# A nanobody on a bacterial monooxygenase: changes at the interface

The target is an antibiotic biosynthesis monooxygenase from Sphingobacteriaceae.

Target: MMIRLVKMEFEEDKVALFSSIFEKVKPMILKMDGCVDVNLHQDIKNSNIFFTISHWENEAALNVYRDSELFIKTWKKVKPLFKNKAEAWSLSS

Starting nanobody, the first reference, numbered straight along the chain: DVQLVESGGGLVQPGGSLRLSCAASGDISGVYRVGWYRQAPGKQRELVATISPRGSLFYADSVKGRFTISRDNAKNTVYLQMNSLRPEDTAVYYCNADVETPYGIEPDYWGQGTLVTVSS

Predicted starting complex, target first:
């Protein structure tokens, strides 16, 4: 099992839009083969900063998701909302 | 930075073929996914096809069986072979690179676009 961590910082006026996008796509991500869970976490001190933490059976399952239409279209909506470059890590568990 | 240059567009009759090229230059070490998008007049830009670094391919339903995306790694060039062209394929076609580097996830890079007109 692996952990995918993504840190994102949004323009203040884009926070609500991003939250809405995530709520809509979460159930669809959970249906991907090998997705164990995916959750959104907001920084307590800086509300513009979010983390998604997701668990995948293996890296191959994550890569199938990242090559999916769902991921491609979602990411095209989300990247323009960033205040700063996002960061991502694939971690062992 | 990544720079993308499209070529190969033009005027073609229905049923004809064109091959689009997208040549990438600059710091391409972080390029994750390259794709073709198109925008017809008065419509939103839509996804046509993508190729991932792993070689995974995606095609929109409207072009499956007619369009083929491919990559020549030696030339850092991605191609879109368009066969059996229809008037509804008329659009400006844009090359896109979705880039991830050790320093972060970059904004997308886009080419200037190449016009494809399918008309009798």
């Amino acid at each position: 099992m692996m952990i995918r961590l993504v840190k994102m910082e949004f323009e203040e006026d884009k926070v609500a839009l991003f939250s809405s996008i995530f709520e809509k796509v979460k159930p669809m991500i959970l249906k991907m083969d090998g997705c164990v869970d995916v959750n959104l976490h907001q920084d307590i001190k800086n509300s513009n900063i979010f983390f998604t933490i997701s668990h995948w059976e293996n890296e191959a399952a994550l890569n199938v998701y990242r090559d999916s239409e769902l991921f491609i279209k979602t990411w095209k909506k989300v990247k323009p909302l960033f205040k700063n470059k996002a960061e991502a890590w694939s971690l062992s568990s | 930075d990544v720079q993308l240059v499209e070529s190969g567009g033009g005027l073609v009759q229905p049923g004809g073929s064109l091959r689009l090229s997208c040549a990438a230059s600059g710091d391409i070490s972080g390029v994750y996914r390259v794709g073709w998008y198109r925008q017809a007049p008065g419509k939103q830009r839509e996804l046509v096809a993508t190729i991932s670094p792993r070689g995974s391919l995606f095609y929109a339903d409207s072009v499956k069986g007619r369009f083929t995306i491919s990559r020549d790694n030696a030339k850092n060039t991605v191609y879109l072979q368009m066969n059996s062209l229809r008037p509804e394929d008329t659009a400006v076609y844009y090359c896109n690179a979705d880039v991830e580097t050790p320093y972060g996830i970059e904004p997308d890079y886009w080419g200037q676009g190449t016009l494809v007109t399918v008309s009798s």

Everything said here about structure and binding is computed, and none of it has been measured in a laboratory.

## CDR2 and CDR3 across the site

Q: Two changes are made to the reference: Ser52→Ile in CDR2 and Glu100→Pro in CDR3. Ser52 only grazes the target's Asp67, while Glu100 forms salt bridges with the target's Arg4 and Arg66. How does the design fare?

A: It takes a large predicted loss, and the reference stays. Neither new residue is placed reliably against the target. Proline has no charge to offer two arginines, which probably hurts, though the pair can't be separated.

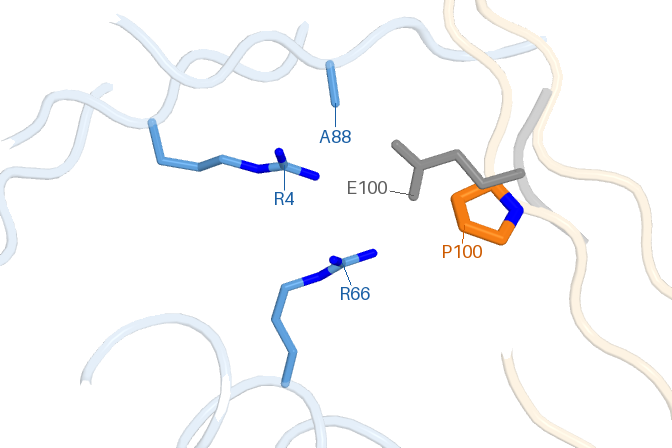
Glu100→Pro laid onto the earlier design's pose, near target residues Arg4, Arg66 and Ala88; the old side chain is gray, the new one orange and the target's residues blue. Dashes in these pictures mark polar contacts in a single prediction; the discussion ignores those that don't recur across predictions.

Q: Next come Ser56→Gln in CDR2 and Asp98→Ser in CDR3. Ser56 hydrogen-bonds to the target's Asp67 and packs against it; Asp98 makes a salt bridge with the target's Lys79. What happens?

A: The modelled interface deteriorates badly, with no dependable position for either residue. The reference is unchanged. Serine is neutral, so the attraction to Lys79 is gone, a likely part of the loss.

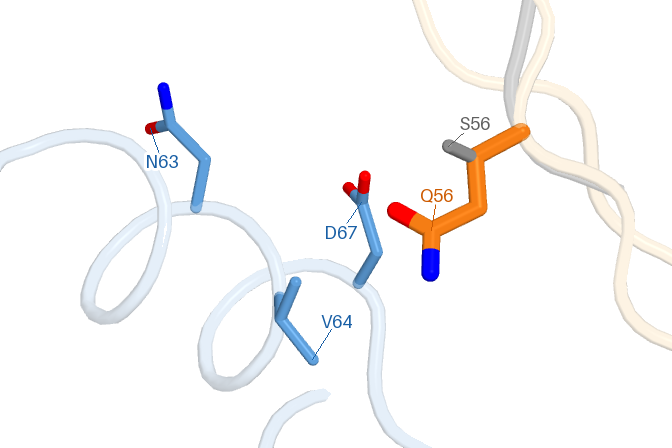
Ser56→Gln laid onto the earlier design's pose, near target residues Asn63, Val64 and Asp67.

Q: Ser52→Gly in CDR2 is paired with Ile105→Leu in CDR3. Ser52 has its slight touch on the target's Asp67. Ile105 packs on the target's Trp75 and Ala86 and shares a backbone-to-backbone hydrogen bond with Ala86. Does this help or hurt?

A: It hurts, by a wide predicted margin, and the reference holds. The model finds no trustworthy contacts for Gly52 or Leu105. Leucine is as nonpolar as isoleucine, so polarity doesn't account for the result, and the contacts offer no other reason.

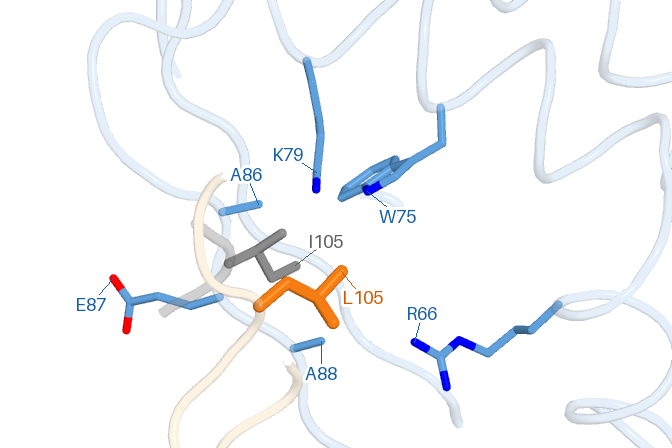
Ile105→Leu, with target residues Arg66, Trp75, Lys79, Ala86, Glu87 and Ala88.

Q: One change, Pro102→Ser, is made in CDR3, where Pro102 has no steady contact with the target. Does it matter?

A: Yes: there is a predicted loss, though not one of the largest, and the reference remains. Ser102 isn't placed with confidence either. Since the proline touches nothing on the target, the contacts don't explain this; a change in the loop's own shape is possible.

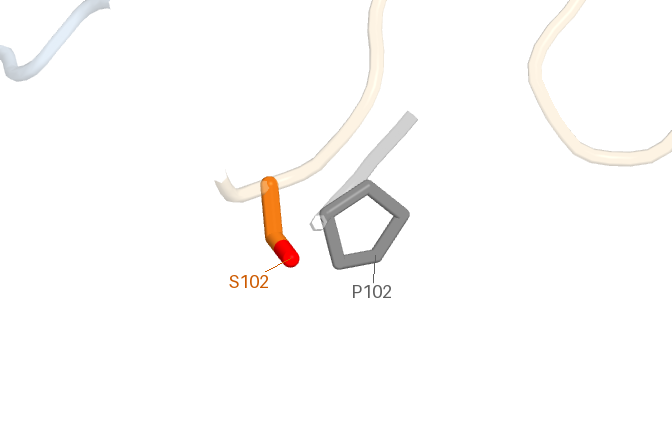
Pro102→Ser laid onto the earlier design's pose, with no target residue close enough to be drawn.

Q: Ser56→Gly in CDR2 is combined with Asp98→Ser in CDR3. The reference still has Ser56 bonded to and packed on the target's Asp67, and Asp98 paired with the target's Lys79. What is the outcome?

A: Another large predicted loss leaves the reference in place, again without a reliable pose at either position. Asp98→Ser has now failed beside two different residues at 56. That fits a need for negative charge near Lys79, but doesn't prove it.

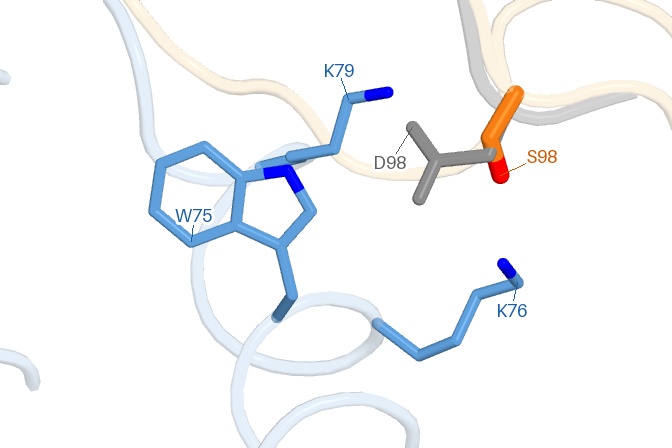
Asp98→Ser laid onto the earlier design's pose, near target residues Trp75, Lys76 and Lys79.

## CDR1 beside Arg66

Q: Tyr32→Val is the only change. In CDR1 of the reference, Tyr32 packs on the target's Arg66. Can valine stand in?

A: The model says no, and the predicted loss is large. The reference is kept. Val32 has no confident placement. Valine is smaller and lacks the aromatic ring, so it probably covers Arg66 less well.

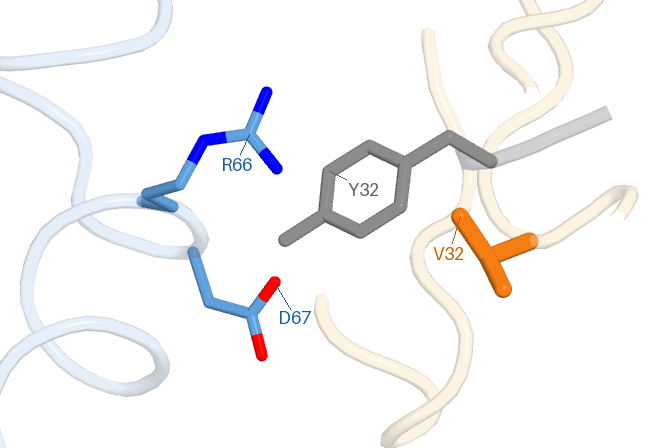
Tyr32→Val, with target residues Arg66 and Asp67.

Q: Tyr32→Asn and Arg33→Ala change neighbouring CDR1 residues. Tyr32 packs on the target's Arg66. The side chain of Arg33 hydrogen-bonds to the backbone of Arg66, forms a salt bridge with the target's Asp67 and packs on its Ile72. What follows?

A: The modelled interface deteriorates sharply, so the reference stands. No contact is predicted reliably for either replacement. Alanine can't supply arginine's charge or reach, a plausible contributor, but the two effects remain mixed.

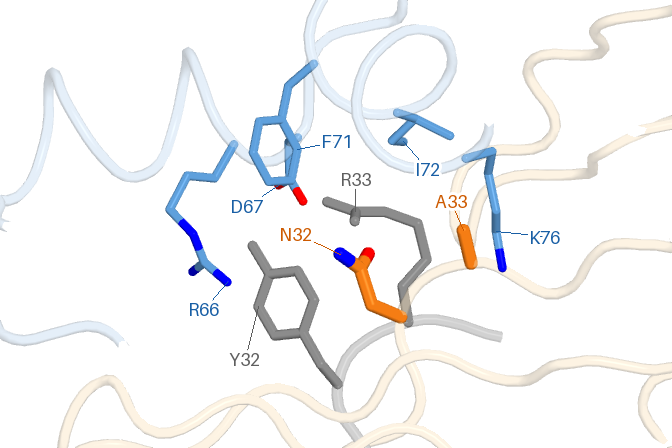
Arg33→Ala and Tyr32→Asn, with target residues Arg66, Asp67, Phe71, Ile72 and Lys76.

## CDR3 along the 85–88 stretch

Q: Ser56→Ala in CDR2 joins Glu106→Leu in CDR3. Ser56 hydrogen-bonds to and packs on the target's Asp67. Glu106 packs on the target's Lys85 and forms a salt bridge with it, while its backbone hydrogen-bonds to Lys79. Which way does the design move?

A: There is a predicted gain, and this design becomes the reference. Ala56 still packs on Asp67. Leu106 now packs on the target's Trp75, Ala86, Glu87 and Ala88, with a backbone-to-backbone hydrogen bond to Ala86. Arg33 gives up its salt bridge with Asp67. A nonpolar side chain plausibly suits the tryptophan and alanines, though the gain belongs to the pair.

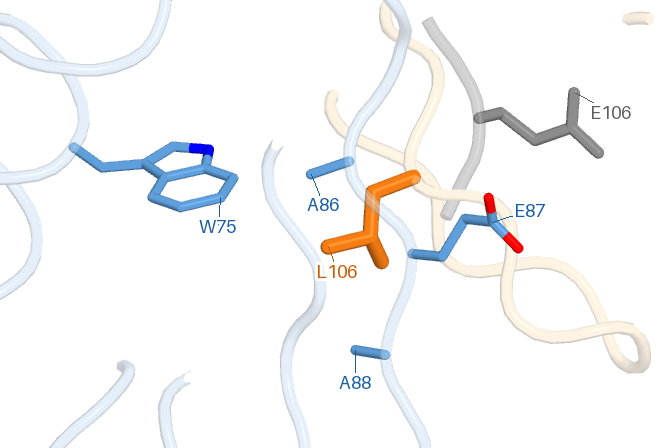
Glu106→Leu, with the old binder laid onto the new pose, near target residues Trp75, Ala86, Glu87 and Ala88.

Q: Ile105→Thr is tried alone. In the new reference, this CDR3 isoleucine packs on the target's Lys85 and Glu87. What does threonine do?

A: It brings a predicted loss, and the reference is retained. Thr105 has no steady target contact, and the whole pose shifts: Tyr32 leaves Arg66 and Glu100 loses its salt bridge with Arg4. With so much moving, the loss can't be put down to the missing isoleucine packing alone.

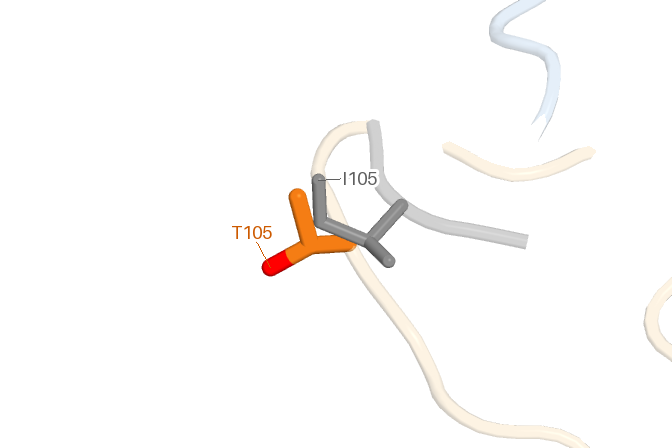
Ile105→Thr, with the old binder laid onto the new pose and no target residue close enough to be drawn.

## Arg54, Asp98 and Gly104

Q: Arg54→Ile in CDR2 is paired with Gly104→Arg in CDR3. Arg54 packs on the target's Asn63 and forms a salt bridge with its Asp67. Gly104 shares a backbone-to-backbone hydrogen bond with the target's Ala88. What is predicted?

A: A large loss, with neither new residue confidently placed; the reference doesn't change. Isoleucine can't pair with an acid, and arginine adds bulk where glycine has none. Either could contribute.

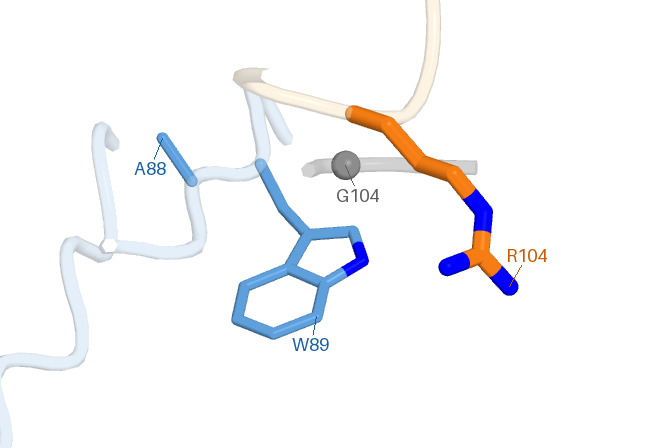
Gly104→Arg laid onto the earlier design's pose, near target residues Ala88 and Trp89.

Q: Asp98→Tyr and Gly104→Met both fall in CDR3. Asp98 has its salt bridge with the target's Lys79, and Gly104 its backbone bond with the target's Ala88. How does this pair do?

A: Much worse than the reference, which therefore stays, and no reliable contacts emerge at either site. Tyrosine lacks aspartate's negative charge, and methionine is again far larger than glycine, so both are suspects.

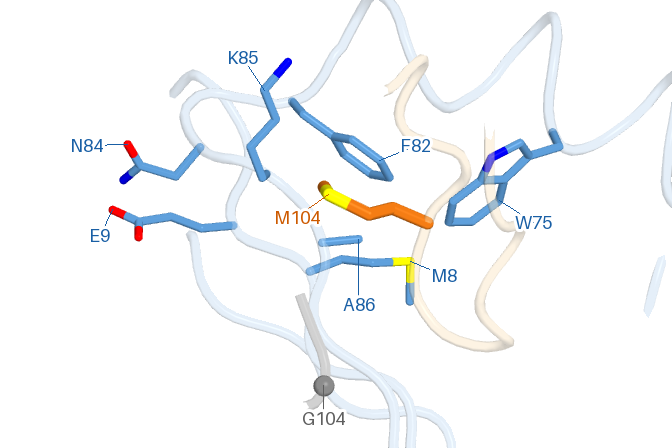
Gly104→Met laid onto the earlier design's pose, near target residues Met8, Glu9, Trp75, Phe82, Asn84, Lys85 and Ala86.

## CDR1 and the middle of CDR3

Q: Val34→Tyr in CDR1 is combined with Ile105→Thr in CDR3. Val34 has no steady target contact; Ile105 packs on the target's Lys85 and Glu87. What is the result?

A: The modelled interface improves, and this design is the new reference. Yet Tyr34 makes no steady contact, Thr105 only brushes the target's Ala86 and Glu87, and Leu47 loses its packing on Lys76. The contacts don't explain the gain. They do show that Thr105, which lost on its own, is acceptable in this company.

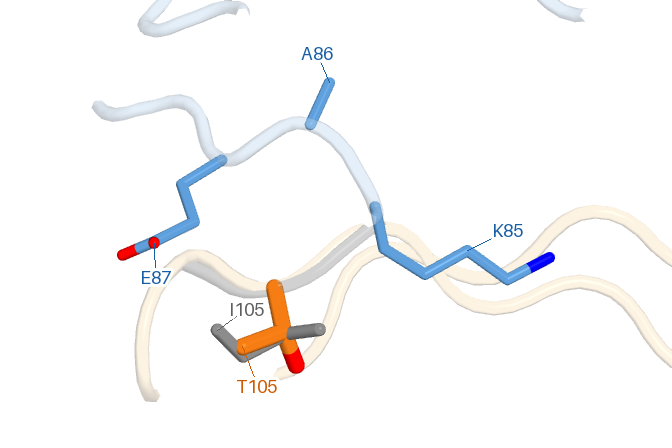
Ile105→Thr, with target residues Lys85, Ala86 and Glu87.

Q: Asp98→Glu and Tyr103→Arg are both in CDR3. Asp98 forms a salt bridge with the target's Lys79, while Tyr103 lightly touches its Trp89. Better or worse?

A: Better, by a predicted gain that makes this design the reference. Glu98 keeps the salt bridge with Lys79, and Arg103 still touches Trp89 only lightly. Elsewhere, Tyr32 gains a hydrogen bond to the target's Trp75 and Leu47 packs on Lys76 again. Retaining the negative charge at 98 fits the result, but the two changes can't be credited separately.

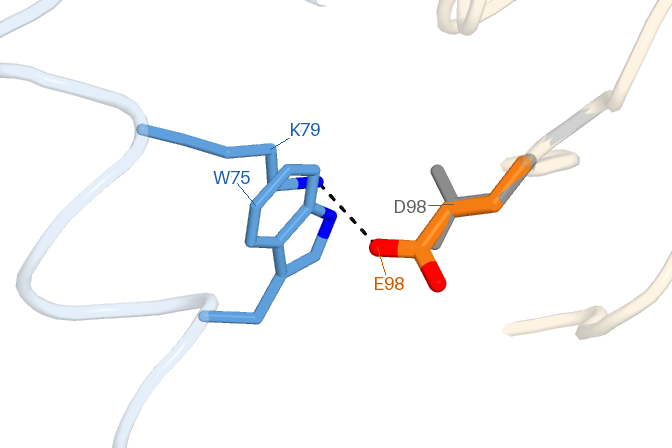
Asp98→Glu, with target residues Trp75 and Lys79.

## The far end of CDR3

Q: Glu98→Asp and Leu106→Glu are made together in CDR3. Glu98 pairs with the target's Lys79. Leu106 packs on the target's Trp75, Ala86, Glu87 and Ala88 and has a backbone-to-backbone hydrogen bond with Ala86. What changes?

A: A large predicted loss, so the reference is kept. Asp98 forms salt bridges with both Lys76 and Lys79, and Glu106 with Lys85, its backbone bonding to Lys79. Arg33 regains its salt bridge with Asp67, but Tyr32 loses its bond to Trp75. More charge pairs don't make up the difference; losing Leu106's nonpolar packing is a likely reason.

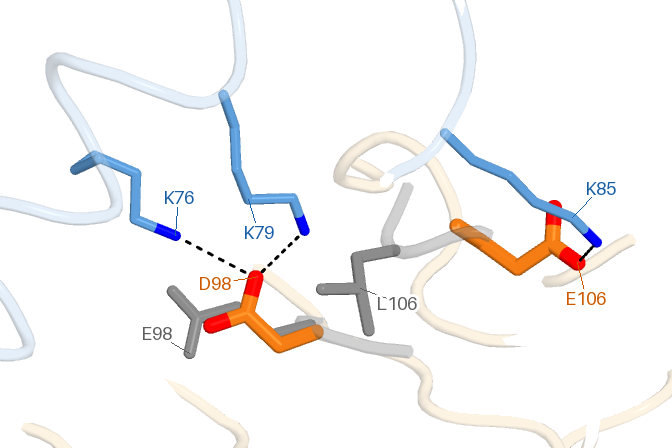
Leu106→Glu and Glu98→Asp, with the old binder laid onto the new pose, near target residues Lys76, Lys79 and Lys85.

Q: Arg54→Ser in CDR2 accompanies Leu106→Glu in CDR3. Arg54 packs on the target's Asn63 and pairs with its Asp67; Leu106 covers the target's Trp75 and the 86–88 stretch. What does the model predict?

A: Again a large loss, and again the reference stays. Ser54 hardly meets Asp67, while Glu106 makes the same salt bridge with Lys85 as before. Both the lost arginine charge and the lost leucine packing may count.

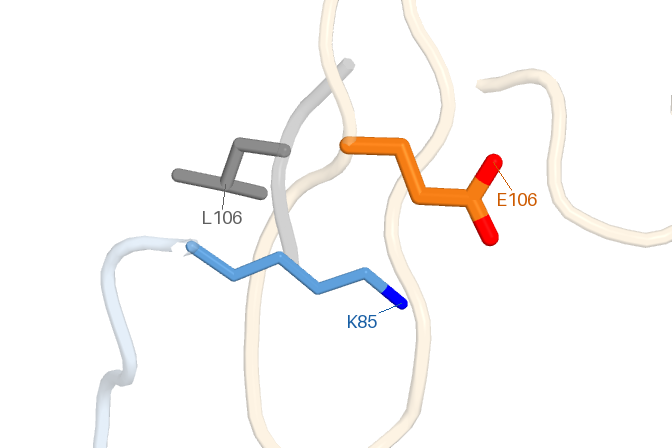
Leu106→Glu, with the old binder laid onto the new pose, near target residue Lys85.

Q: Pro107→Leu is a single change near the end of CDR3, where Pro107 slightly touches the target's Lys85. What does leucine bring?

A: A predicted gain, and the design becomes the reference. Leu107 packs on Lys85, joined there by Thr105, and Asp108 now packs on Lys79. Leucine's larger nonpolar side chain can probably cover more of the lysine's carbon chain.

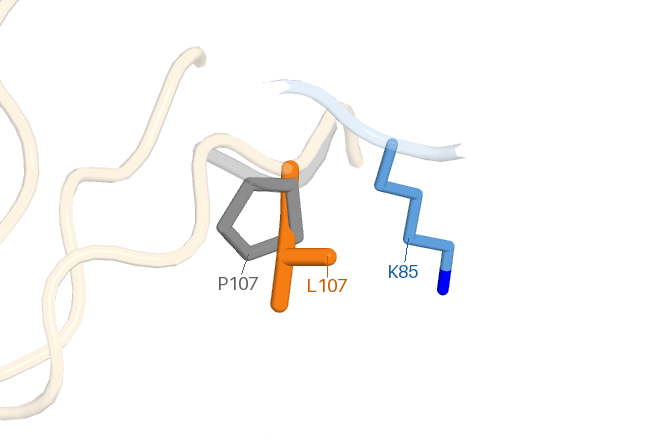
Pro107→Leu, with target residue Lys85.

## What this target wants from a binder

The best design overall is this last reference, with a large predicted gain over the start and a confidently modelled interface.

Final design: DVQLVESGGGLVQPGGSLRLSCAASGDISGVYRYGWYRQAPGKQRELVATISPRGALFYADSVKGRFTISRDNAKNTVYLQMNSLRPEDTAVYYCNAEVETPRGTLLDYWGQGTLVTVSS

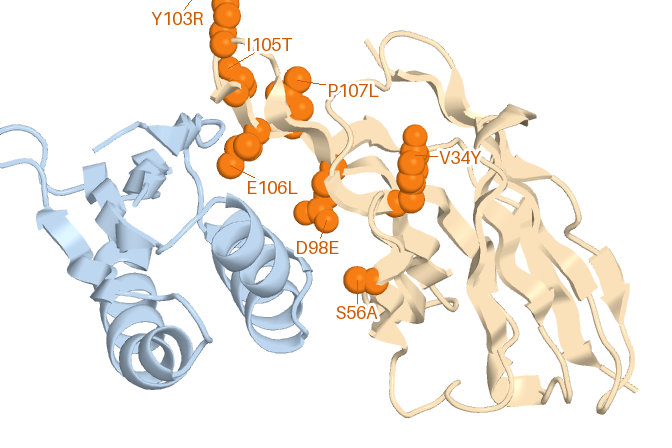
The whole final complex, with the target in pale blue, the binder in pale orange and the side chains that differ from the start as orange spheres.

The predictions favor an aromatic residue at binder position 32, against the target's Arg66; valine fails there by itself. They also favor arginines at 33 and 54 near the target's Asp67, although every replacement there came with another change.

In CDR3, position 98 should be acidic to face the target's Lys79. Aspartate and glutamate both keep that salt bridge, whereas serine and tyrosine appear only in losing pairs. Glu100 answers Arg4 and Arg66, and proline there also lost in company. Gly104 is best left small beside Ala88, since arginine and methionine both sit in failed pairs.

Position 106 favors leucine over glutamate, against Trp75 and the 86–88 stretch. That rests on three paired comparisons, all pointing the same way. Leucine at 107, over Lys85, is supported by a change made alone.

Some lessons stay open. Alanine at 56 is accepted, but its share of the gain is unknown. Threonine at 105 loses alone and wins beside Tyr34, so it should be judged in context. Pro102 is worth keeping even though it touches nothing. Above all, the predictions advise against trading Leu106's nonpolar cover for one more salt bridge.